# Point mutations in a nanobody against a Gordonia DUF4189 protein

The starting design is a 116-residue nanobody (VHH) modelled against a DUF4189 domain-containing protein from Gordonia. It meets the target's strands and loops with all three CDRs and a face of its framework. All structures and binding effects described here come from computational prediction, and none has been measured.

Target sequence: MSMKRLIASVGIAAGLITTGAVAPTTPTADAAGTWGAIAWAYNGRAAGGYGSSTPGPAIREAKRRCGPQCGYFTFHDSCGAIAYQFSYGYNERRTRIARVWGYPSHRSARQAARNRLGWVTRVNSVCSWG

Starting design: QVQLQESGGGLVQAGGSLRLSCVASGRSISTNTMVWFRQAPGKERKFVAAILGSDTSYAESVKGRFTISRDNAKNTVHLQMNSLKPEDTAVYYCHSLDPATGAAYWGKGTQVTVSS

Computed backbone of the complex, before any changes:
Amino acid sequence: MSMKRLIASVGIAAGLITTGAVAPTTPTADAAGTWGAIAWAYNGRAAGGYGSSTPGPAIREAKRRCGPQCGYFTFHDSCGAIAYQFSYGYNERRTRIARVWGYPSHRSARQAARNRLGWVTRVNSVCSWG
Amino acid sequence: QVQLQESGGGLVQAGGSLRLSCVASGRSISTNTMVWFRQAPGKERKFVAAILGSDTSYAESVKGRFTISRDNAKNTVHLQMNSLKPEDTAVYYCHSLDPATGAAYWGKGTQVTVSS
Repeated sequence: MSMKRLIASVGIAAGLITTGAVAPTTPTADAAGTWGAIAWAYNGRAAGGYGSSTPGPAIREAKRRCGPQCGYFTFHDSCGAIAYQFSYGYNERRTRIARVWGYPSHRSARQAARNRLGWVTRVNSVCSWG
Repeated sequence: QVQLQESGGGLVQAGGSLRLSCVASGRSISTNTMVWFRQAPGKERKFVAAILGSDTSYAESVKGRFTISRDNAKNTVHLQMNSLKPEDTAVYYCHSLDPATGAAYWGKGTQVTVSS
């Protein structure tokens, strides 16, 4: 169960709200630069949005590409990634998910997400600046 | 809490070079993602370069001309700017982001002006 990280990352400022210093002191959209978002589903579908001065447009683009039932997380002025690990037991798929943000590049975000899981079957990344 | 102070801006002729510094105080930035942004008058703030550890990234418009680096012993990040163009004129801001906590801090900015 990843509800702690999922809940912290799903809200429009989940990581920002739960990390006091970022949420209450985060500058306005023009001071913060740009926003990115990753929309995702448990089946492994994921899509991104970026380049907006507020979180909303990035979220909408990510969800438009992922689907209306996709969850999402947002981040600013950095790169984020999502990684999936699908493994199969007796008549059951097990799914582990890692969501990360705050990284300087697609590569470092993807690597951080992989490191959380040890091995991955899928990984996607988005930088707020493209 | 982290406080960031940029320096090294100024007036330079096209083709010249400048080296910006961002000194952090209050807390080590060695595990933070450090980013340079710039903002030209009347325009939105734009990404320039970022670094975490040895991993770096650059905006396409500055690749090959700008180099980001860090000196963890001095708690400082640098932006070496070569082959400067009038389009590089902007206020340059240093930004620190802790990937583990999401804590983020901005500097006050330093003006860079590139004349023709």

Residues are numbered sequentially along each chain, not by an antibody scheme. Binder T33, A50, L52 and D55 gather around target P104. Binder T33 and S57 hydrogen-bond to the backbone of target G102 and P104, respectively, and binder D55 to target S105 and S108. In CDR3, H95 rests against target D77, and L97 and P99 against target G102. From the framework, F37 meets target D77, F47 meets target W129, and R45 and W106 hold the target loop at A31.

Step 1. A104G, in CDR3, is predicted to bind worse than the starting design. The alanine only grazes target H76, and with glycine the model finds no reliable pose. So marginal a contact does not explain the loss. The starting design remains the baseline.

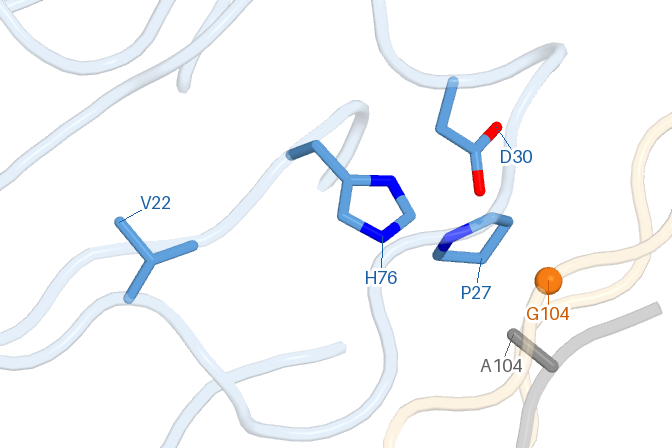
Binder A104G near target V22, P27, D30 and H76, with the old side chain in gray, the new one in orange and target residues in blue. Dashes in these pictures mark polar contacts in a single prediction; the text follows the consensus of the predictions, so the two can differ.

Step 2. L97F, in CDR3, gives a large predicted loss and is discarded. The leucine lies against target G102, whereas the phenylalanine variant cannot be placed with confidence. Packing against a glycine means approaching the target's backbone closely, which may leave too little room for a rigid aromatic ring.

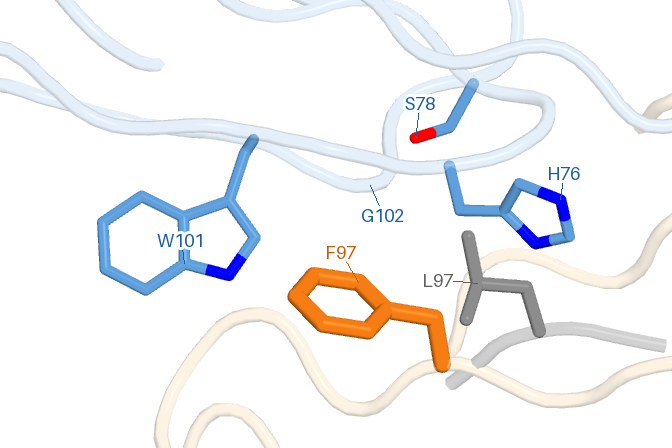
Binder L97F with target H76, S78, W101 and G102.

Step 3. L52F, in CDR2, is inferior by the score, and the baseline stands. The leucine contacts target Y103 and P104, and no dependable pose emerges for the variant. Both side chains are hydrophobic, so size or shape is the likelier cause.

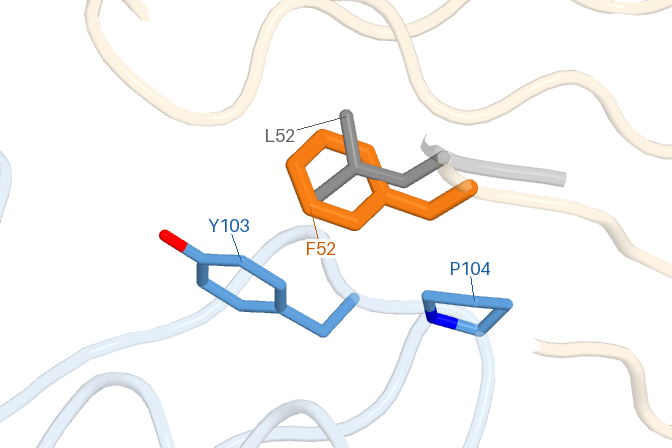
Binder L52F beside target Y103 and P104.

Step 4. A104S, in CDR3, is predicted to bind better and becomes the baseline. Serine adds a hydroxyl group but, like alanine, only brushes target H76. The pose shifts, and the local contacts offer no clear reason for the gain.

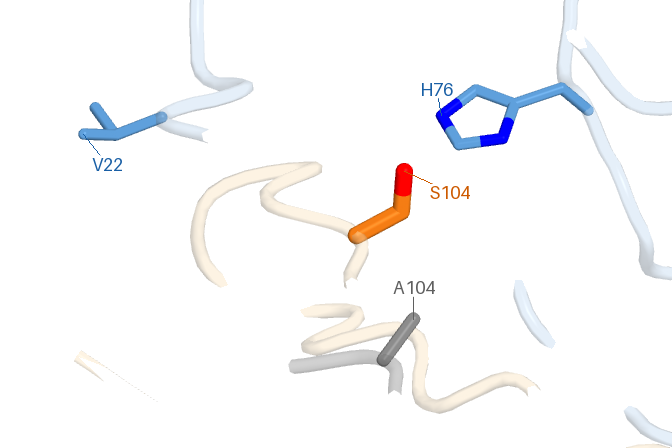
Binder A104S with target V22 and H76.

Step 5. T33L, in CDR1, is predicted to stabilize the complex. The threonine hydrogen-bonds to the backbone of target G102 and touches target P104. Leucine gives up that bond but spreads across target S78, G102, Y103 and P104. As the pose shifts, binder F37 also reaches target W129, and binder S57 settles against target P104. The broader packing appears to outweigh the lost hydrogen bond, and T33L joins A104S in the baseline.

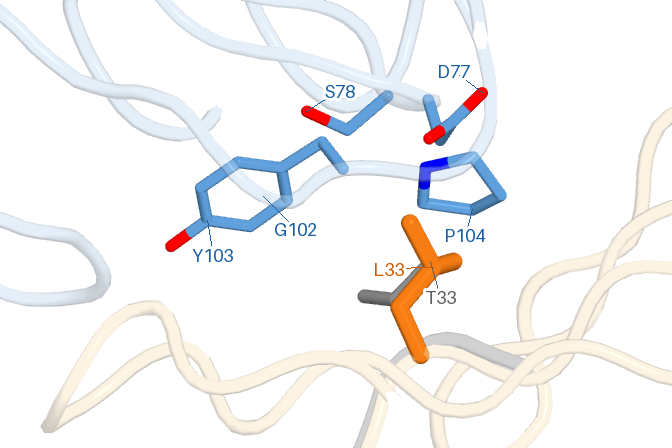
Binder T33L among target D77, S78, G102, Y103 and P104.

Step 6. T101R, in CDR3, leaves predicted binding about the same and is not kept. Although the pose shifts, neither threonine nor arginine makes a lasting contact with the target. The added length and positive charge seem to find no partner here.

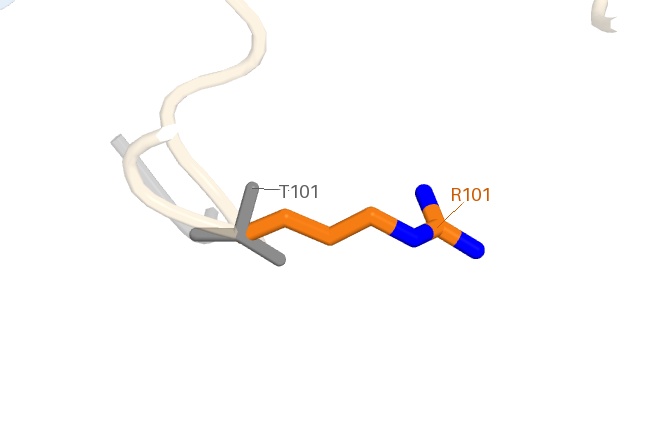
Binder T101R, with the old binder laid onto the new pose and no target residue close enough to draw.

Step 7. A100T, also in CDR3, is about level with the baseline by the score. Neither residue engages the target consistently. A shift in pose brings framework W106 against target A32 without evident benefit, and the alanine stays.

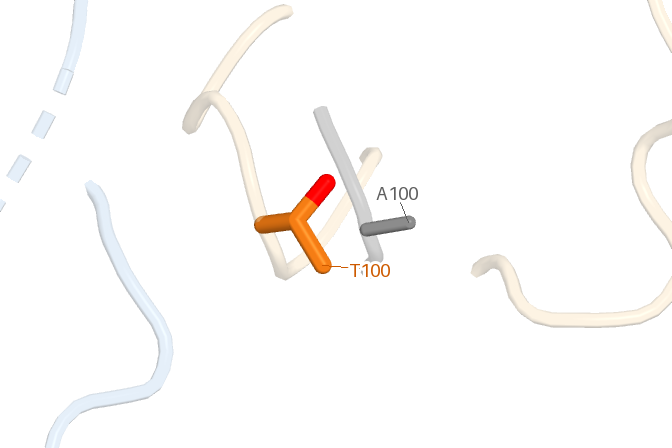
Binder A100T, with no target residue near enough to be shown.

Step 8. S57K, in CDR2, makes the design far less likely to bind, by the model, and is dropped. The serine hydrogen-bonds to the backbone of target P104 and sits against target P104 and S105. The lysine variant has no trustworthy pose, which suggests that a long, charged side chain cannot reproduce this close polar contact.

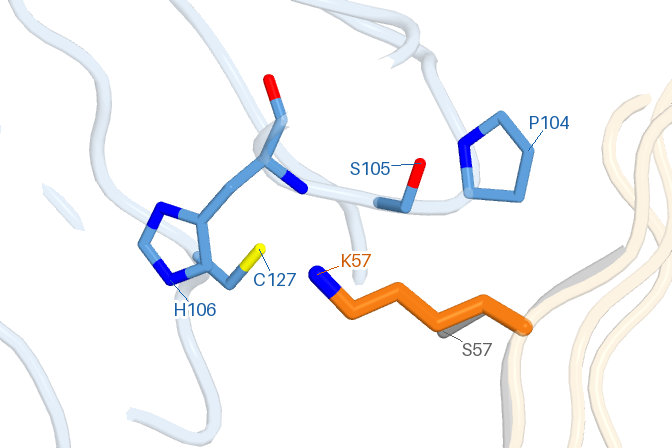
Binder S57K, with the variant laid onto the earlier design's pose, near target P104, S105, H106 and C127.

Step 9. S57N brings no appreciable predicted change. Asparagine keeps both the hydrogen bond to the backbone of target P104 and the packing against target P104 and S105. Taken with the lysine result, this suggests that the position suits a compact, neutral hydrogen-bonding side chain. The baseline retains serine.

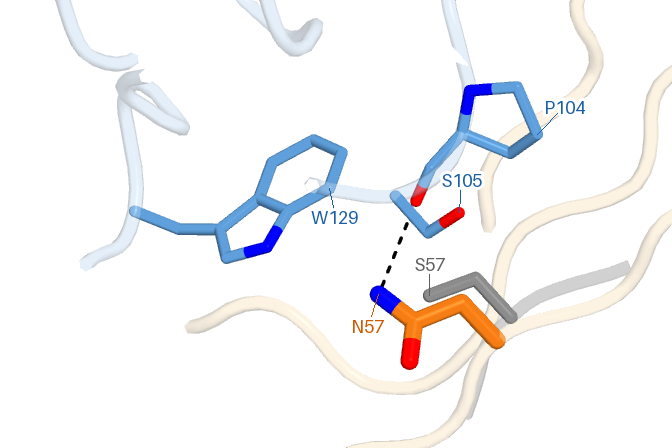
Binder S57N with target P104, S105 and W129.

Step 10. P99R, in CDR3, is superior by the score and is carried forward. In the current baseline, the proline no longer holds a steady contact with the target. Arginine, in a shifted pose, lies along target G102 and Y103 and hydrogen-bonds to both, to G102 through its backbone. Its reach and its hydrogen-bond donors, which proline lacks, probably account for the predicted gain.

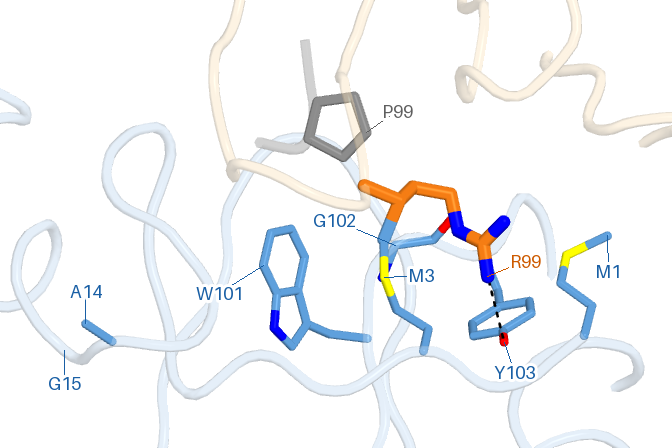
Binder P99R with nearby target residues, including W101, G102 and Y103.

Step 11. L52Q, in CDR2, is predicted to destabilize the complex, so the leucine is kept. Glutamine still touches target P104 but loses target Y103, and in the shifted pose binder S57 loses its packing against target P104. Since both an aromatic and a polar replacement fare worse, the site seems to favor leucine's combination of shape and nonpolar surface.

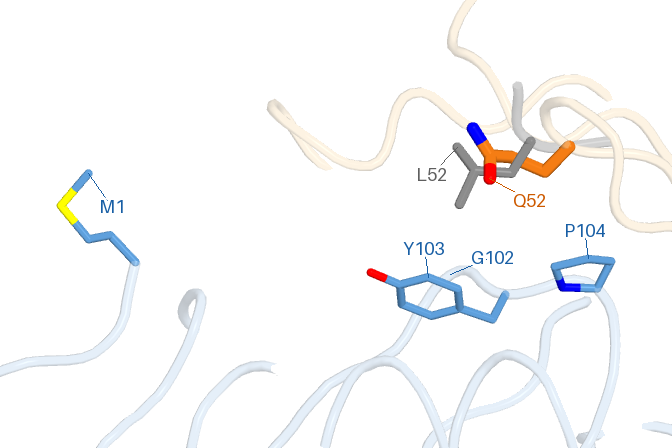
Binder L52Q with target M1, G102, Y103 and P104.

Step 12. S104G, in CDR3, yields a predicted gain and enters the baseline. Serine only skims target H76, and glycine, after a shift in pose, is in similarly faint contact with target T28 and H76. These contacts do not explain the result. Glycine at this position is a predicted loss in step 1, so its effect apparently depends on context. The binder now carries both T33L and P99R, and no variant shows which of them matters.

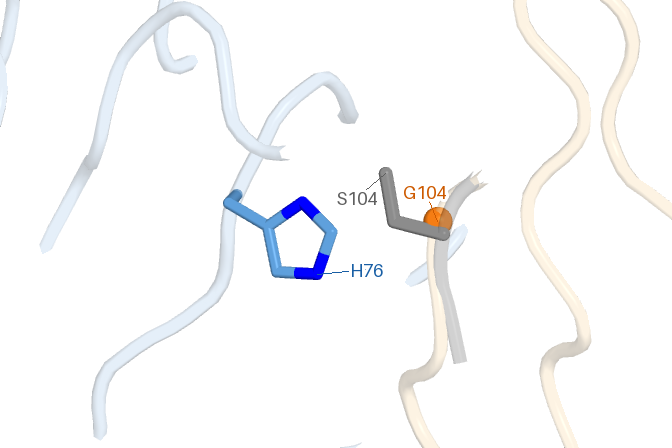
Binder S104G near target H76, with the old binder laid onto the new pose.

Step 13. R99I, in CDR3, is predicted to bind far worse, and the arginine stays. The pose shifts, and isoleucine still rests on target G102, but the hydrogen bonds to the target's G102 backbone and to Y103 are gone. With proline and isoleucine both inferior to arginine, those polar bonds are the likely source of this position's value.

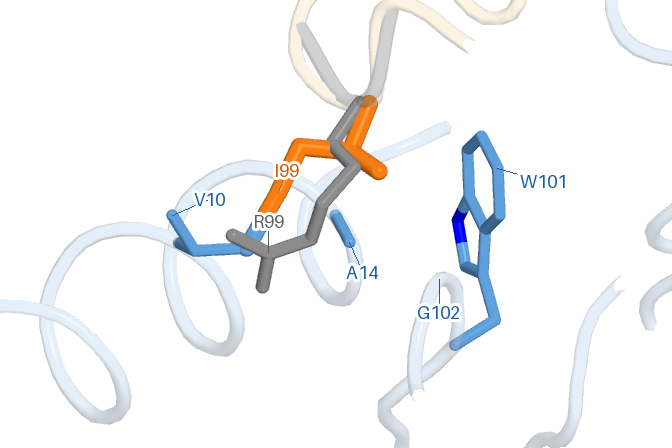
Binder R99I near target V10, A14, W101 and G102, with the old binder laid onto the new pose.

Step 14. V35P, at the end of CDR1, is inferior by the score and is not adopted. Valine packs against target W129, whereas proline makes only glancing contact with target D77. The shifted pose lets binder R99 lean on target Y103, but this does not compensate. The lost tryptophan contact may be responsible, and proline, which lacks a backbone NH, may also disturb the local strand.

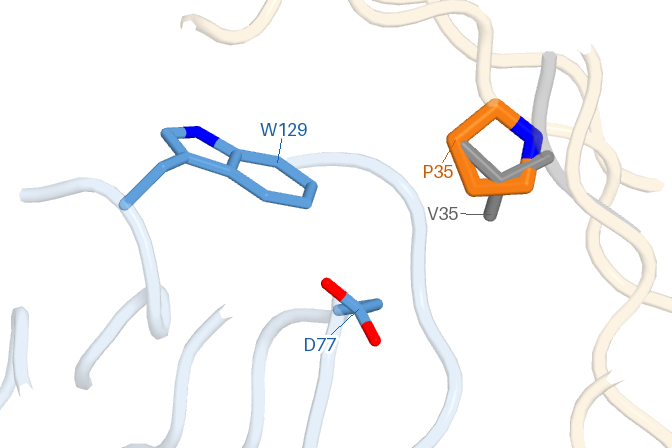
Binder V35P with target D77 and W129.

Step 15. L33M, in CDR1, produces a large predicted loss and leaves the baseline unchanged. Methionine keeps the contacts with target S78, Y103 and P104 but loses target G102. The pose shifts, and binder V35 parts from target W129. Leucine outperforms both the smaller, polar threonine and the flexible, unbranched methionine, which suggests that exact fit matters here as well as hydrophobicity.

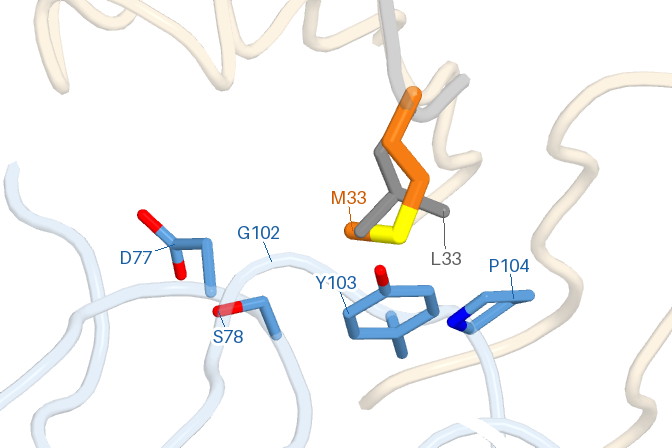
Binder L33M among target D77, S78, G102, Y103 and P104.

The best design is the baseline set in step 12, which differs from the start by T33L + P99R + A104G. It is predicted to bind far better than the starting design, and its interface is modelled with confidence.

Final design: QVQLQESGGGLVQAGGSLRLSCVASGRSISTNLMVWFRQAPGKERKFVAAILGSDTSYAESVKGRFTISRDNAKNTVHLQMNSLKPEDTAVYYCHSLDRATGAGYWGKGTQVTVSS

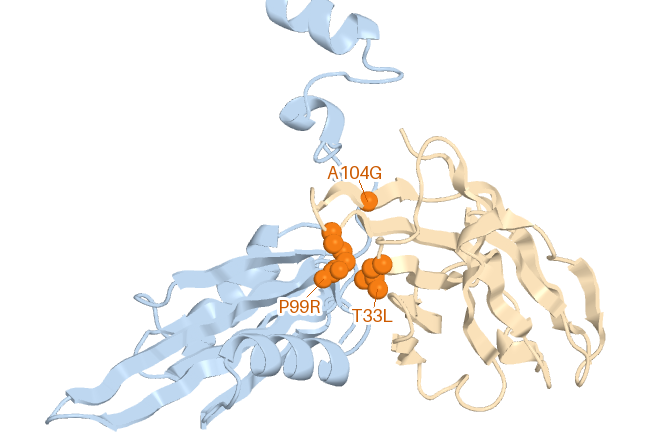
The whole final complex, with the target in pale blue, the binder in pale orange and the side chains that differ from the start as orange spheres.

The predictions favor a binder that covers the target's G102, Y103 and P104 with well-fitted aliphatic side chains while hydrogen-bonding to the backbone of that stretch. Binder L33 and L52 supply the packing, together with A50. The hydrogen bonds come from a long donor, arginine, at binder position 99 and from a compact polar residue, serine or asparagine, at position 57.

Around this core, the modelled interface relies on hydrophobic and aromatic residues. Binder V35, F37 and F47 meet target W129, binder F37, H95 and W106 meet target D77, and binder L97 lies against target W101. Binder W106 also hydrogen-bonds to the backbone of target A31, and the backbone of the binder's own G102 bonds to target H76. Of these binder positions, only 35 and 97 are tested by mutation. Glycine is favored at binder position 104 in the final context, though not in the starting one, and the mutations tried at 100 and 101 make little difference.

The predictions disfavor phenylalanine in place of binder L52 or L97, glutamine at 52, methionine at 33, proline at 35, lysine at 57, and a side chain at 99 that packs against the target without hydrogen-bonding to it.